# Reading a modelled minibinder interface on CcmA

The target is the integral membrane protein CcmA, involved in cell shape determination, from unclassified Nitrosomonadales.

Target sequence: MAFKRRKKFQLDTLIDEDMIIRGNTTLSGGIRVDGKIYGNLTVLGGEDGTLVMGENGIIKGNVIVHTAIIGGKITGNIKCLDYLEVHPNAVIKGDIVYNLIELHAGAKIDSKIRVFTKAEINKEIKISKIK

Starting binder, a 75-residue minibinder: SDEELLAKLSPEIQEMVDDISKIRFIGWTEAELRKMIENLVKKSAKRRGIKLTPEEFDIAVEVIMIRVLKREAAQ

This is the structural model for those sequences.
Amino acid sequence: MAFKRRKKFQLDTLIDEDMIIRGNTTLSGGIRVDGKIYGNLTVLGGEDGTLVMGENGIIKGNVIVHTAIIGGKITGNIKCLDYLEVHPNAVIKGDIVYNLIELHAGAKIDSKIRVFTKAEINKEIKISKIK
Amino acid sequence: SDEELLAKLSPEIQEMVDDISKIRFIGWTEAELRKMIENLVKKSAKRRGIKLTPEEFDIAVEVIMIRVLKREAAQ
């Protein structure tokens, strides 16, 4: 049995099903989204910034994270620096840039998809450090 | 072989095929996988500004299918 990294599933923040956020959200650590975010989401704190979306989660905006487990719907571009896992009920519309990706059968991807270039990875790391 | 056919394609097409081949596909039937790979090739080529001939499209999809299926069989 393959083990997932335990830190990738340590969630510090929960957006519950009835919660709606309008505007850009920036945090560190791990976040679970079961509600709705209308705006960009950046989860890069340290090296372990993690997004977990439940099946009812909705994000309309661009997402930048180290690790993402997507069970819900994203409309916008995704930059996932380390690991992206897309579950059967997920719907993604927008561009995906990734390092490692796992697509489960049932996932709906209407996306342009590519791997990060070395220059792009270095640029994203530099931007995250300016804060 | 399919790898020999791929080597005749432009470096841009080869890079696209390599990127898509690295995706781990979990739980797909072969028919479902082919449809998803066809979609990914079409979308990725458009993003890169690559116009694929029908022959180039078929080669790209076939190489990715073989690579992915071989990797799944080795697990």

All structures here are computed, and the effect of each sequence change was inferred from how a structure prediction model scored the interface, not from any measurement.

## The binder's strand and the loop beside it

The first variant makes a single replacement, G27I, in the loop that follows the binder's short strand. It scores below the parent, which at this point is the starting design. G27 only grazes the target's A105, and I27 does no more than that, so the contacts leave the drop unexplained. The parent keeps G27.

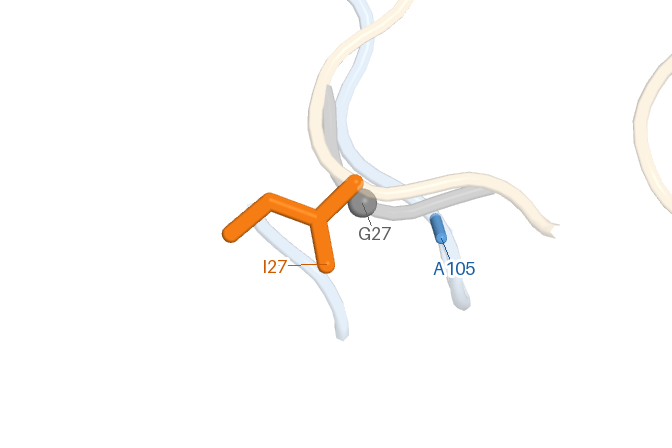
Close-up of G27I, with the old side chain in gray, the new one in orange and the target's A105 in blue. In every panel, a dashed line is a polar contact in that particular model; the text goes by what most predictions agree on, which may be fewer bonds.

The next replacement is F25Q, in the strand itself. Predicted binding is reduced. F25 packs against the target's L103, whereas Q25 hardly meets it. Two neighbouring contacts also disappear: the packing of the binder's D19 on the target's V115, and the salt bridge from the binder's R24 to the target's E102. A likely reason is that a polar side chain is a poor partner for a leucine. F25 stays.

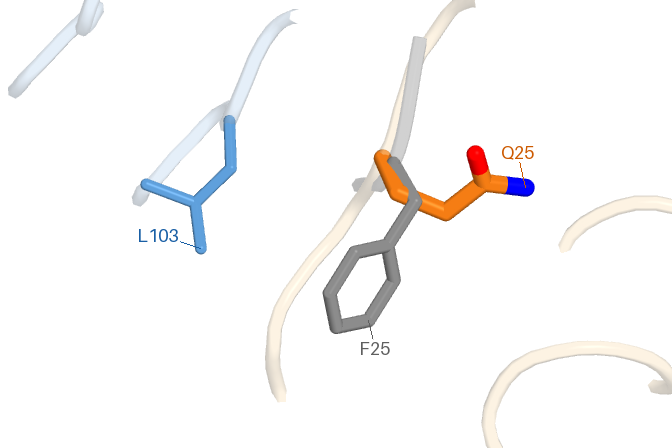
Close-up of F25Q beside the target's L103.

## Helix 3, alongside K112 and R114

R47G removes a long, charged side chain from the binder's helix 3. The calculation favors it, and the modelled interaction gets stronger. R47 forms a salt bridge with the target's D95 and packs on K112 and R114, but its positive charge also lies close to that of R114. G47 keeps only a slight contact with K112. Relief from the like charge may outweigh the lost salt bridge, though no other residue is tried here to test that. G47 is carried forward into the new parent.

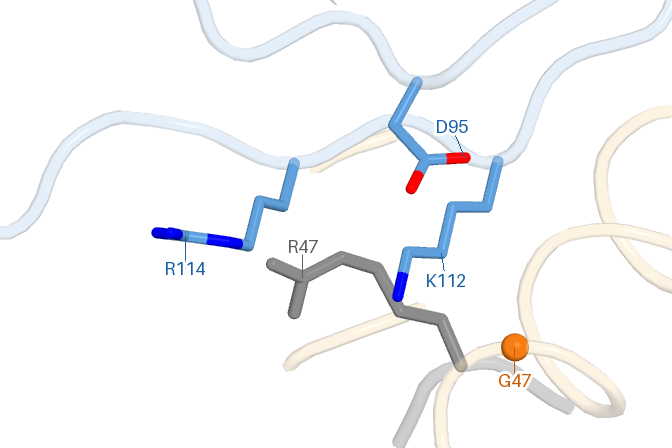
Close-up of R47G with the target's D95, K112 and R114.

The following variant combines three replacements: K22I at the end of helix 2, R24S in the strand and K43Q in helix 3. It is strongly disfavored, scoring far below the parent. I22 gains a backbone hydrogen bond to the target's Y98. S24 keeps the strand's backbone hydrogen bonds with the target's I101 and L103 but gives up the salt bridge with E102, and Q43 gives up another with D110. Losing two charge pairs may contribute, but the trial cannot divide the blame among the three. None is kept.

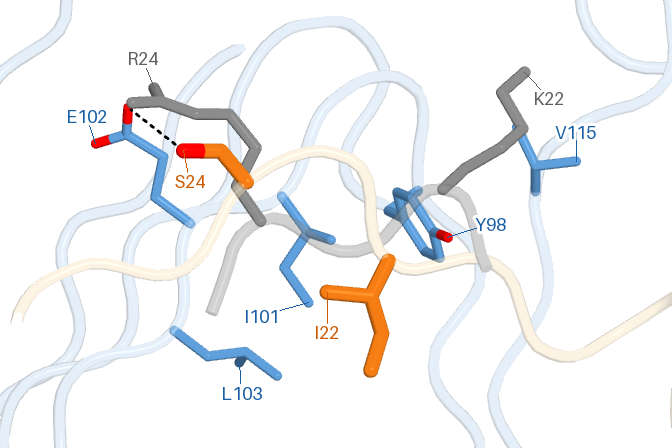
Close-up of R24S and K22I with the target's Y98, I101, E102, L103 and V115.

K43F then changes position 43 alone. Predicted binding is essentially unchanged. K43 makes a salt bridge with the target's D110 and packs on S111 and K112; F43 packs on D110 and S111 instead. Contact from the aromatic ring may make up for the missing charge pair. The parent retains K43.

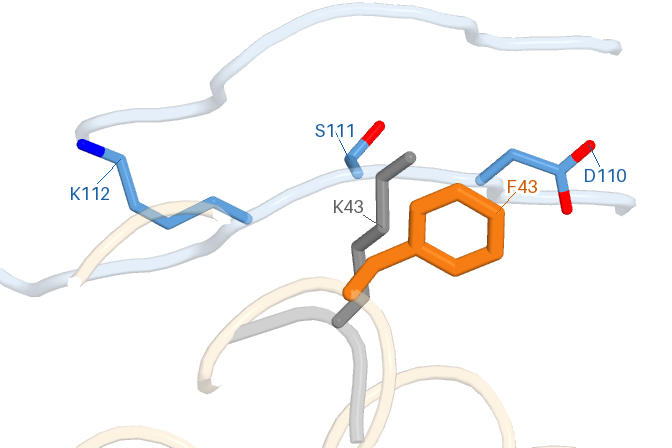
Close-up of K43F with the target's D110, S111 and K112.

At the same position, K43R swaps one positive charge for another. The score stays level with the parent's. R43 preserves the salt bridge with the target's D110 and the packing on S111, losing only the contact with K112, which fits a replacement that conserves charge. K43 remains in the parent.

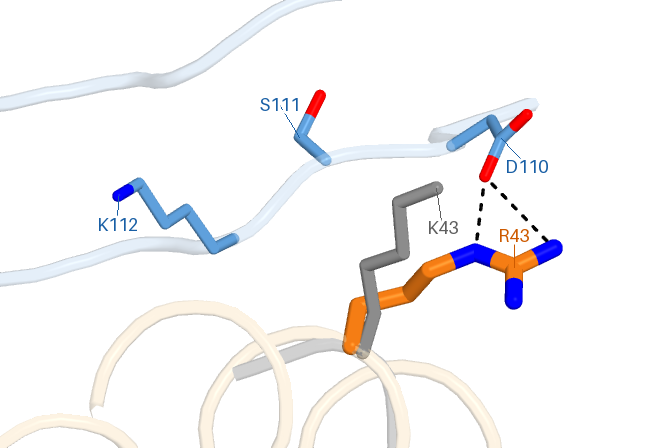
Close-up of K43R with the target's D110, S111 and K112.

## Helix 2 and the strand that follows

I20V trims one carbon from a side chain in the binder's helix 2. The calculation sees no real difference. Both I20 and V20 pack on the target's I113, and the two side chains are similarly greasy, so a neutral result is unsurprising. The parent is not altered.

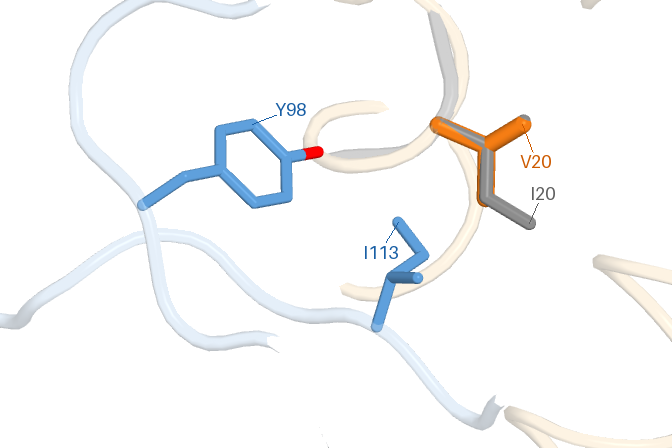
Close-up of I20V with the target's Y98 and I113.

F25Y returns to the strand position where glutamine was tried. This time the modelled interaction is neither stronger nor weaker. Y25 still packs on the target's L103, and the binder's I23 picks up a contact with Y98. Set beside F25Q, this suggests that an aromatic ring matters more here than the absence of a hydroxyl. F25 is retained.

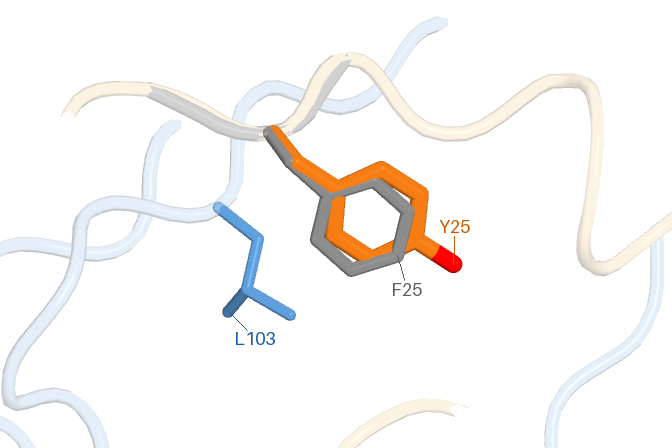
Close-up of F25Y beside the target's L103.

I23F puts a larger side chain in the loop just before the strand. It is predicted to diminish binding, even though F23 keeps the contacts of I23 with the target's I101, L103 and I113 and adds Y98. More contact is therefore not better here; the extra bulk may be hard to accommodate. I23 stays for now.

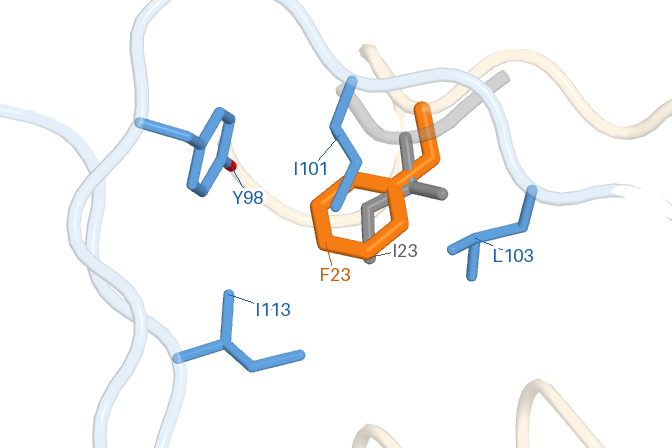
Close-up of I23F with the target's Y98, I101, L103 and I113.

R24F replaces the strand's arginine with an aromatic residue. The score barely moves. The salt bridge with the target's E102 is gone, but F24 packs on L100 and E102, and the backbone hydrogen bonds with I101 and L103 persist. The new packing may offset the lost charge pair. The parent keeps R24.

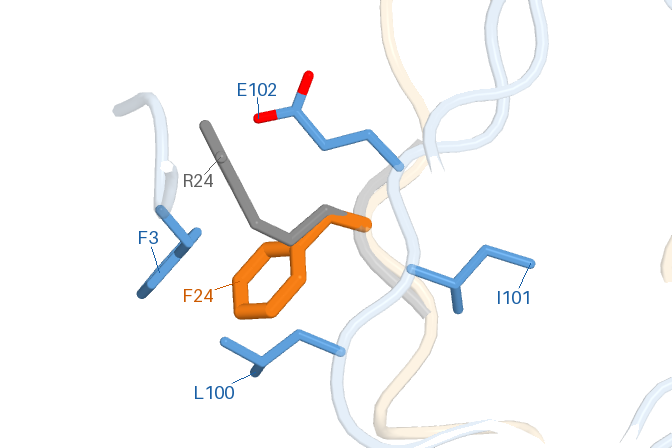
Close-up of R24F with the target's F3, L100, I101 and E102.

R24E reverses the charge at the same site, and here the prediction falls below the parent. The backbone hydrogen bonds with the target's I101 and L103 again survive, but E24 now sits near the like charge of E102. The binder's K43 also loses its packing on K112. Since R24F gives up the salt bridge at no predicted cost, repulsion is a likelier culprit than the missing attraction. R24 is kept.

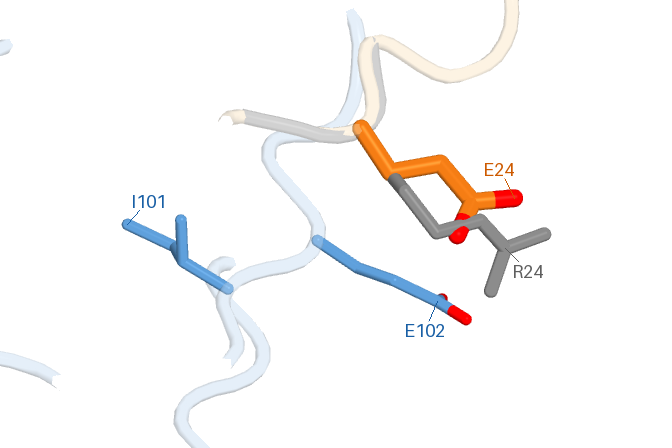
Close-up of R24E with the target's I101 and E102.

## The loop at position 23, and its surroundings

I23A shortens the loop side chain that I23F had enlarged. Predicted binding is improved. I23 packs on the target's I101, L103 and I113, while A23 retains only a light touch on I101. Together with the phenylalanine result, this points to a site that prefers little bulk, even at the price of contacts. A23 joins G47 in the new parent.

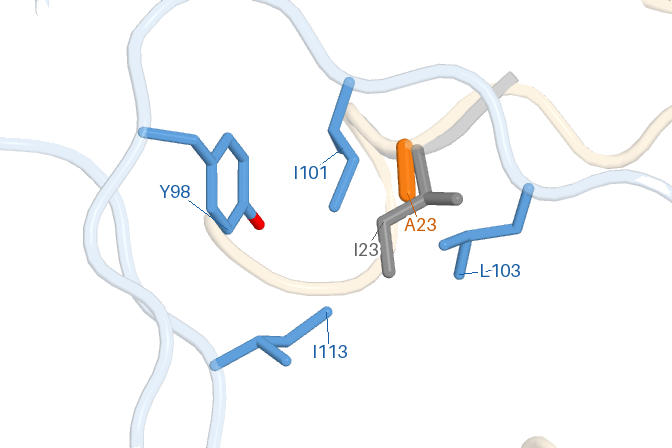
Close-up of I23A with the target's Y98, I101, L103 and I113.

I26V makes a small trim in the strand. It scores on a par with the parent. V26 reproduces every listed contact of I26: packing on the target's E102 and H104, and backbone hydrogen bonds with L103 and A105. With so similar a side chain, there is little to separate the two. I26 remains.

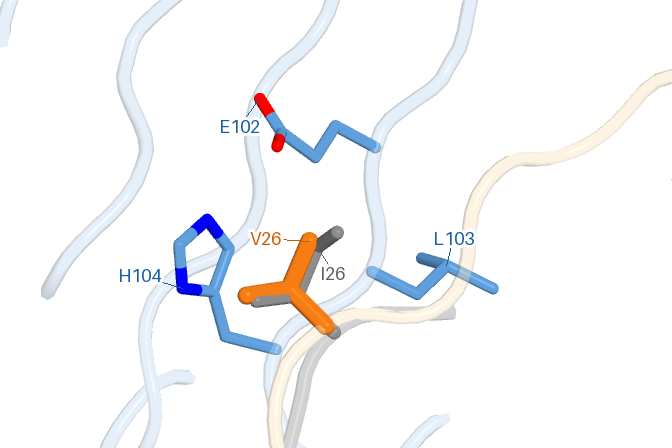
Close-up of I26V with the target's E102, L103 and H104.

D19H exchanges an acidic residue in helix 2 for an aromatic one. No meaningful change is predicted. The side chain of H19 hydrogen-bonds to the backbone of the target's Y98 and packs on Y98 and V115, replacing D19's hydrogen bonds to Y98 and V115. Elsewhere, the binder's M36 and L40 gain contact with L103, while I20 and L40 lose theirs with I113. These gains and losses may roughly cancel. D19 stays.

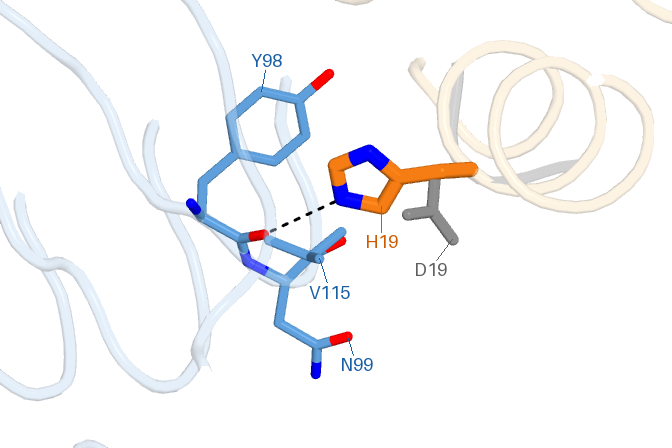
Close-up of D19H with the target's Y98, N99 and V115, the old binder laid onto the new pose.

Another triple variant brings together D19E, R24E and I26M. The predicted loss is large. E19 drops a side-chain hydrogen bond to the backbone of the target's V115, E24 gives up the salt bridge with E102, and M26 keeps the contacts of I26. R24E is already unfavorable alone, so it probably contributes, but the shares of D19E and I26M are unknown. All three are left out.

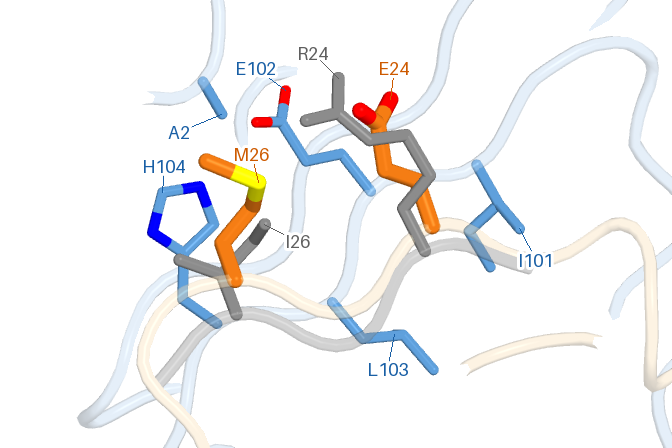
Close-up of I26M and R24E with the target's A2, I101, E102, L103 and H104.

## Helix 2 facing V115 through K118

The next variant also has three replacements: D19W in helix 2, A23G in the loop before the strand and W28F in the loop after it. Its modelled interaction is stronger than the parent's, and the binder shifts on the target. W19 packs on the target's N99, V115, F116, T117 and K118 and hydrogen-bonds to N99. G23 barely reaches L100 and I101. F28 keeps W28's packing on L103, H104 and A105 but not its hydrogen bond to the backbone of L103. The gain belongs to the set, not to any one member. W19, G23 and F28 join G47 in the parent.

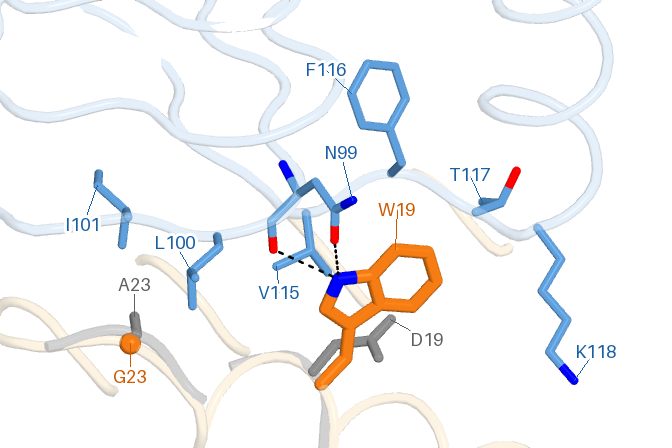
Close-up of D19W and A23G with the target's N99, L100, I101, V115, F116, T117 and K118, the old binder laid onto the new pose.

W19D restores the original residue at position 19 in this new setting. The score holds steady. D19 loses most of the tryptophan's contacts but packs on the target's V115 and forms a salt bridge with K118, which may compensate. The large aromatic surface is thus not shown to be responsible for the preceding gain. The parent keeps W19.

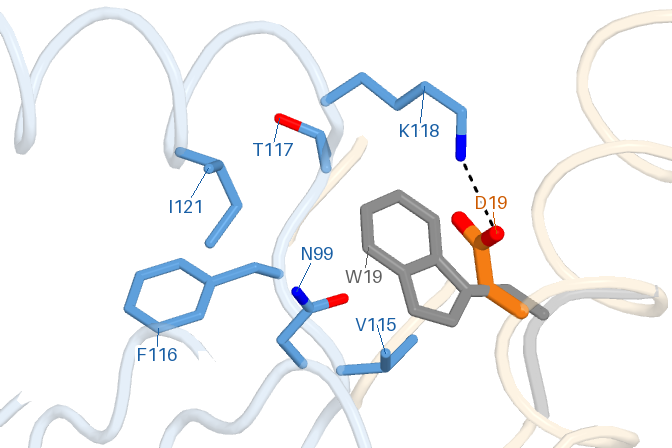
Close-up of W19D with the target's N99, V115, F116, T117, K118 and I121.

I26T introduces a more polar side chain in the strand. The calculation again finds the variant equivalent to its parent. T26 packs on the target's H104 but no longer on E102, and the binder's R24 loses its salt bridge with E102. The backbone hydrogen bonds with L103 and A105 remain, which may explain the tolerance. I26 is kept.

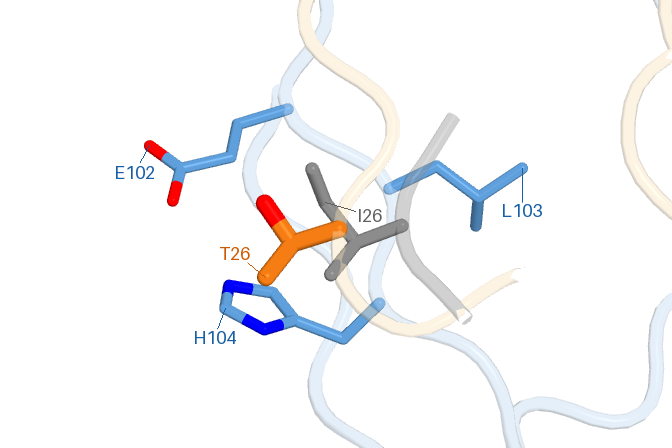
Close-up of I26T with the target's E102, L103 and H104.

One more variant joins E15M in helix 2, F25Y in the strand and R48A in helix 3. It falls far below the parent. M15 loses E15's contact with the target's K118, and A48 loses both R48's hydrogen bond to the backbone of F116 and its packing on T117. Y25 packs on L103 but no longer on I101. F25Y was neutral by itself in an earlier parent, so the loss of polar contacts at 15 and 48 is a plausible cause, though not an isolated one. None is carried forward.

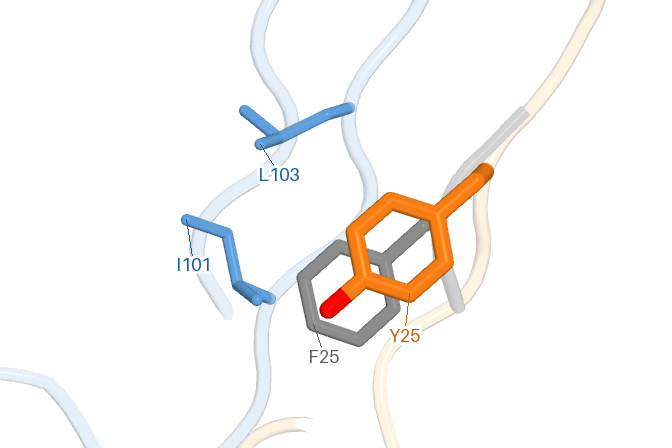
Close-up of F25Y with the target's I101 and L103.

The best design is therefore the parent carrying D19W, I23G, W28F and R47G relative to the start. It is predicted to bind far better than the starting design, with a confidently modelled interface.

Final binder: SDEELLAKLSPEIQEMVDWISKGRFIGFTEAELRKMIENLVKKSAKGRGIKLTPEEFDIAVEVIMIRVLKREAAQ

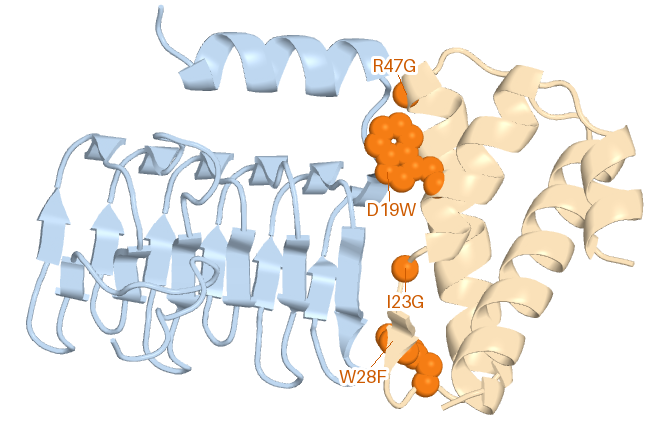
The whole final complex, with the target in pale blue, the binder in pale orange and the side chains that differ from the start as orange spheres.

## What this target wants from a binder

The predictions favor a strand laid along the target's I101 to A105, held by backbone hydrogen bonds from positions 24 and 26. Position 25 needs an aromatic ring against L103; glutamine is disfavored. Position 24 accepts arginine or phenylalanine, but a negative charge beside E102 should be avoided. Position 26 tolerates isoleucine, valine or threonine.

Around the strand, less can be more. Position 23 favors alanine over isoleucine, and isoleucine over phenylalanine; glycine appears only within a successful set. Position 27 is best left as glycine, for reasons the contacts do not reveal. F28 offers aromatic packing on L103, H104 and A105, but its own benefit is untested.

On the helices, position 47 does better without arginine near R114. Position 43 is forgiving, position 20 accepts isoleucine or valine, and position 19 accepts quite different side chains, with tryptophan and aspartate scoring alike in the final setting. E15 near K118 and R48 at F116 and T117 look worth preserving, although they were only changed together. The broader lesson is to match charge and shape locally, not simply to add contacts.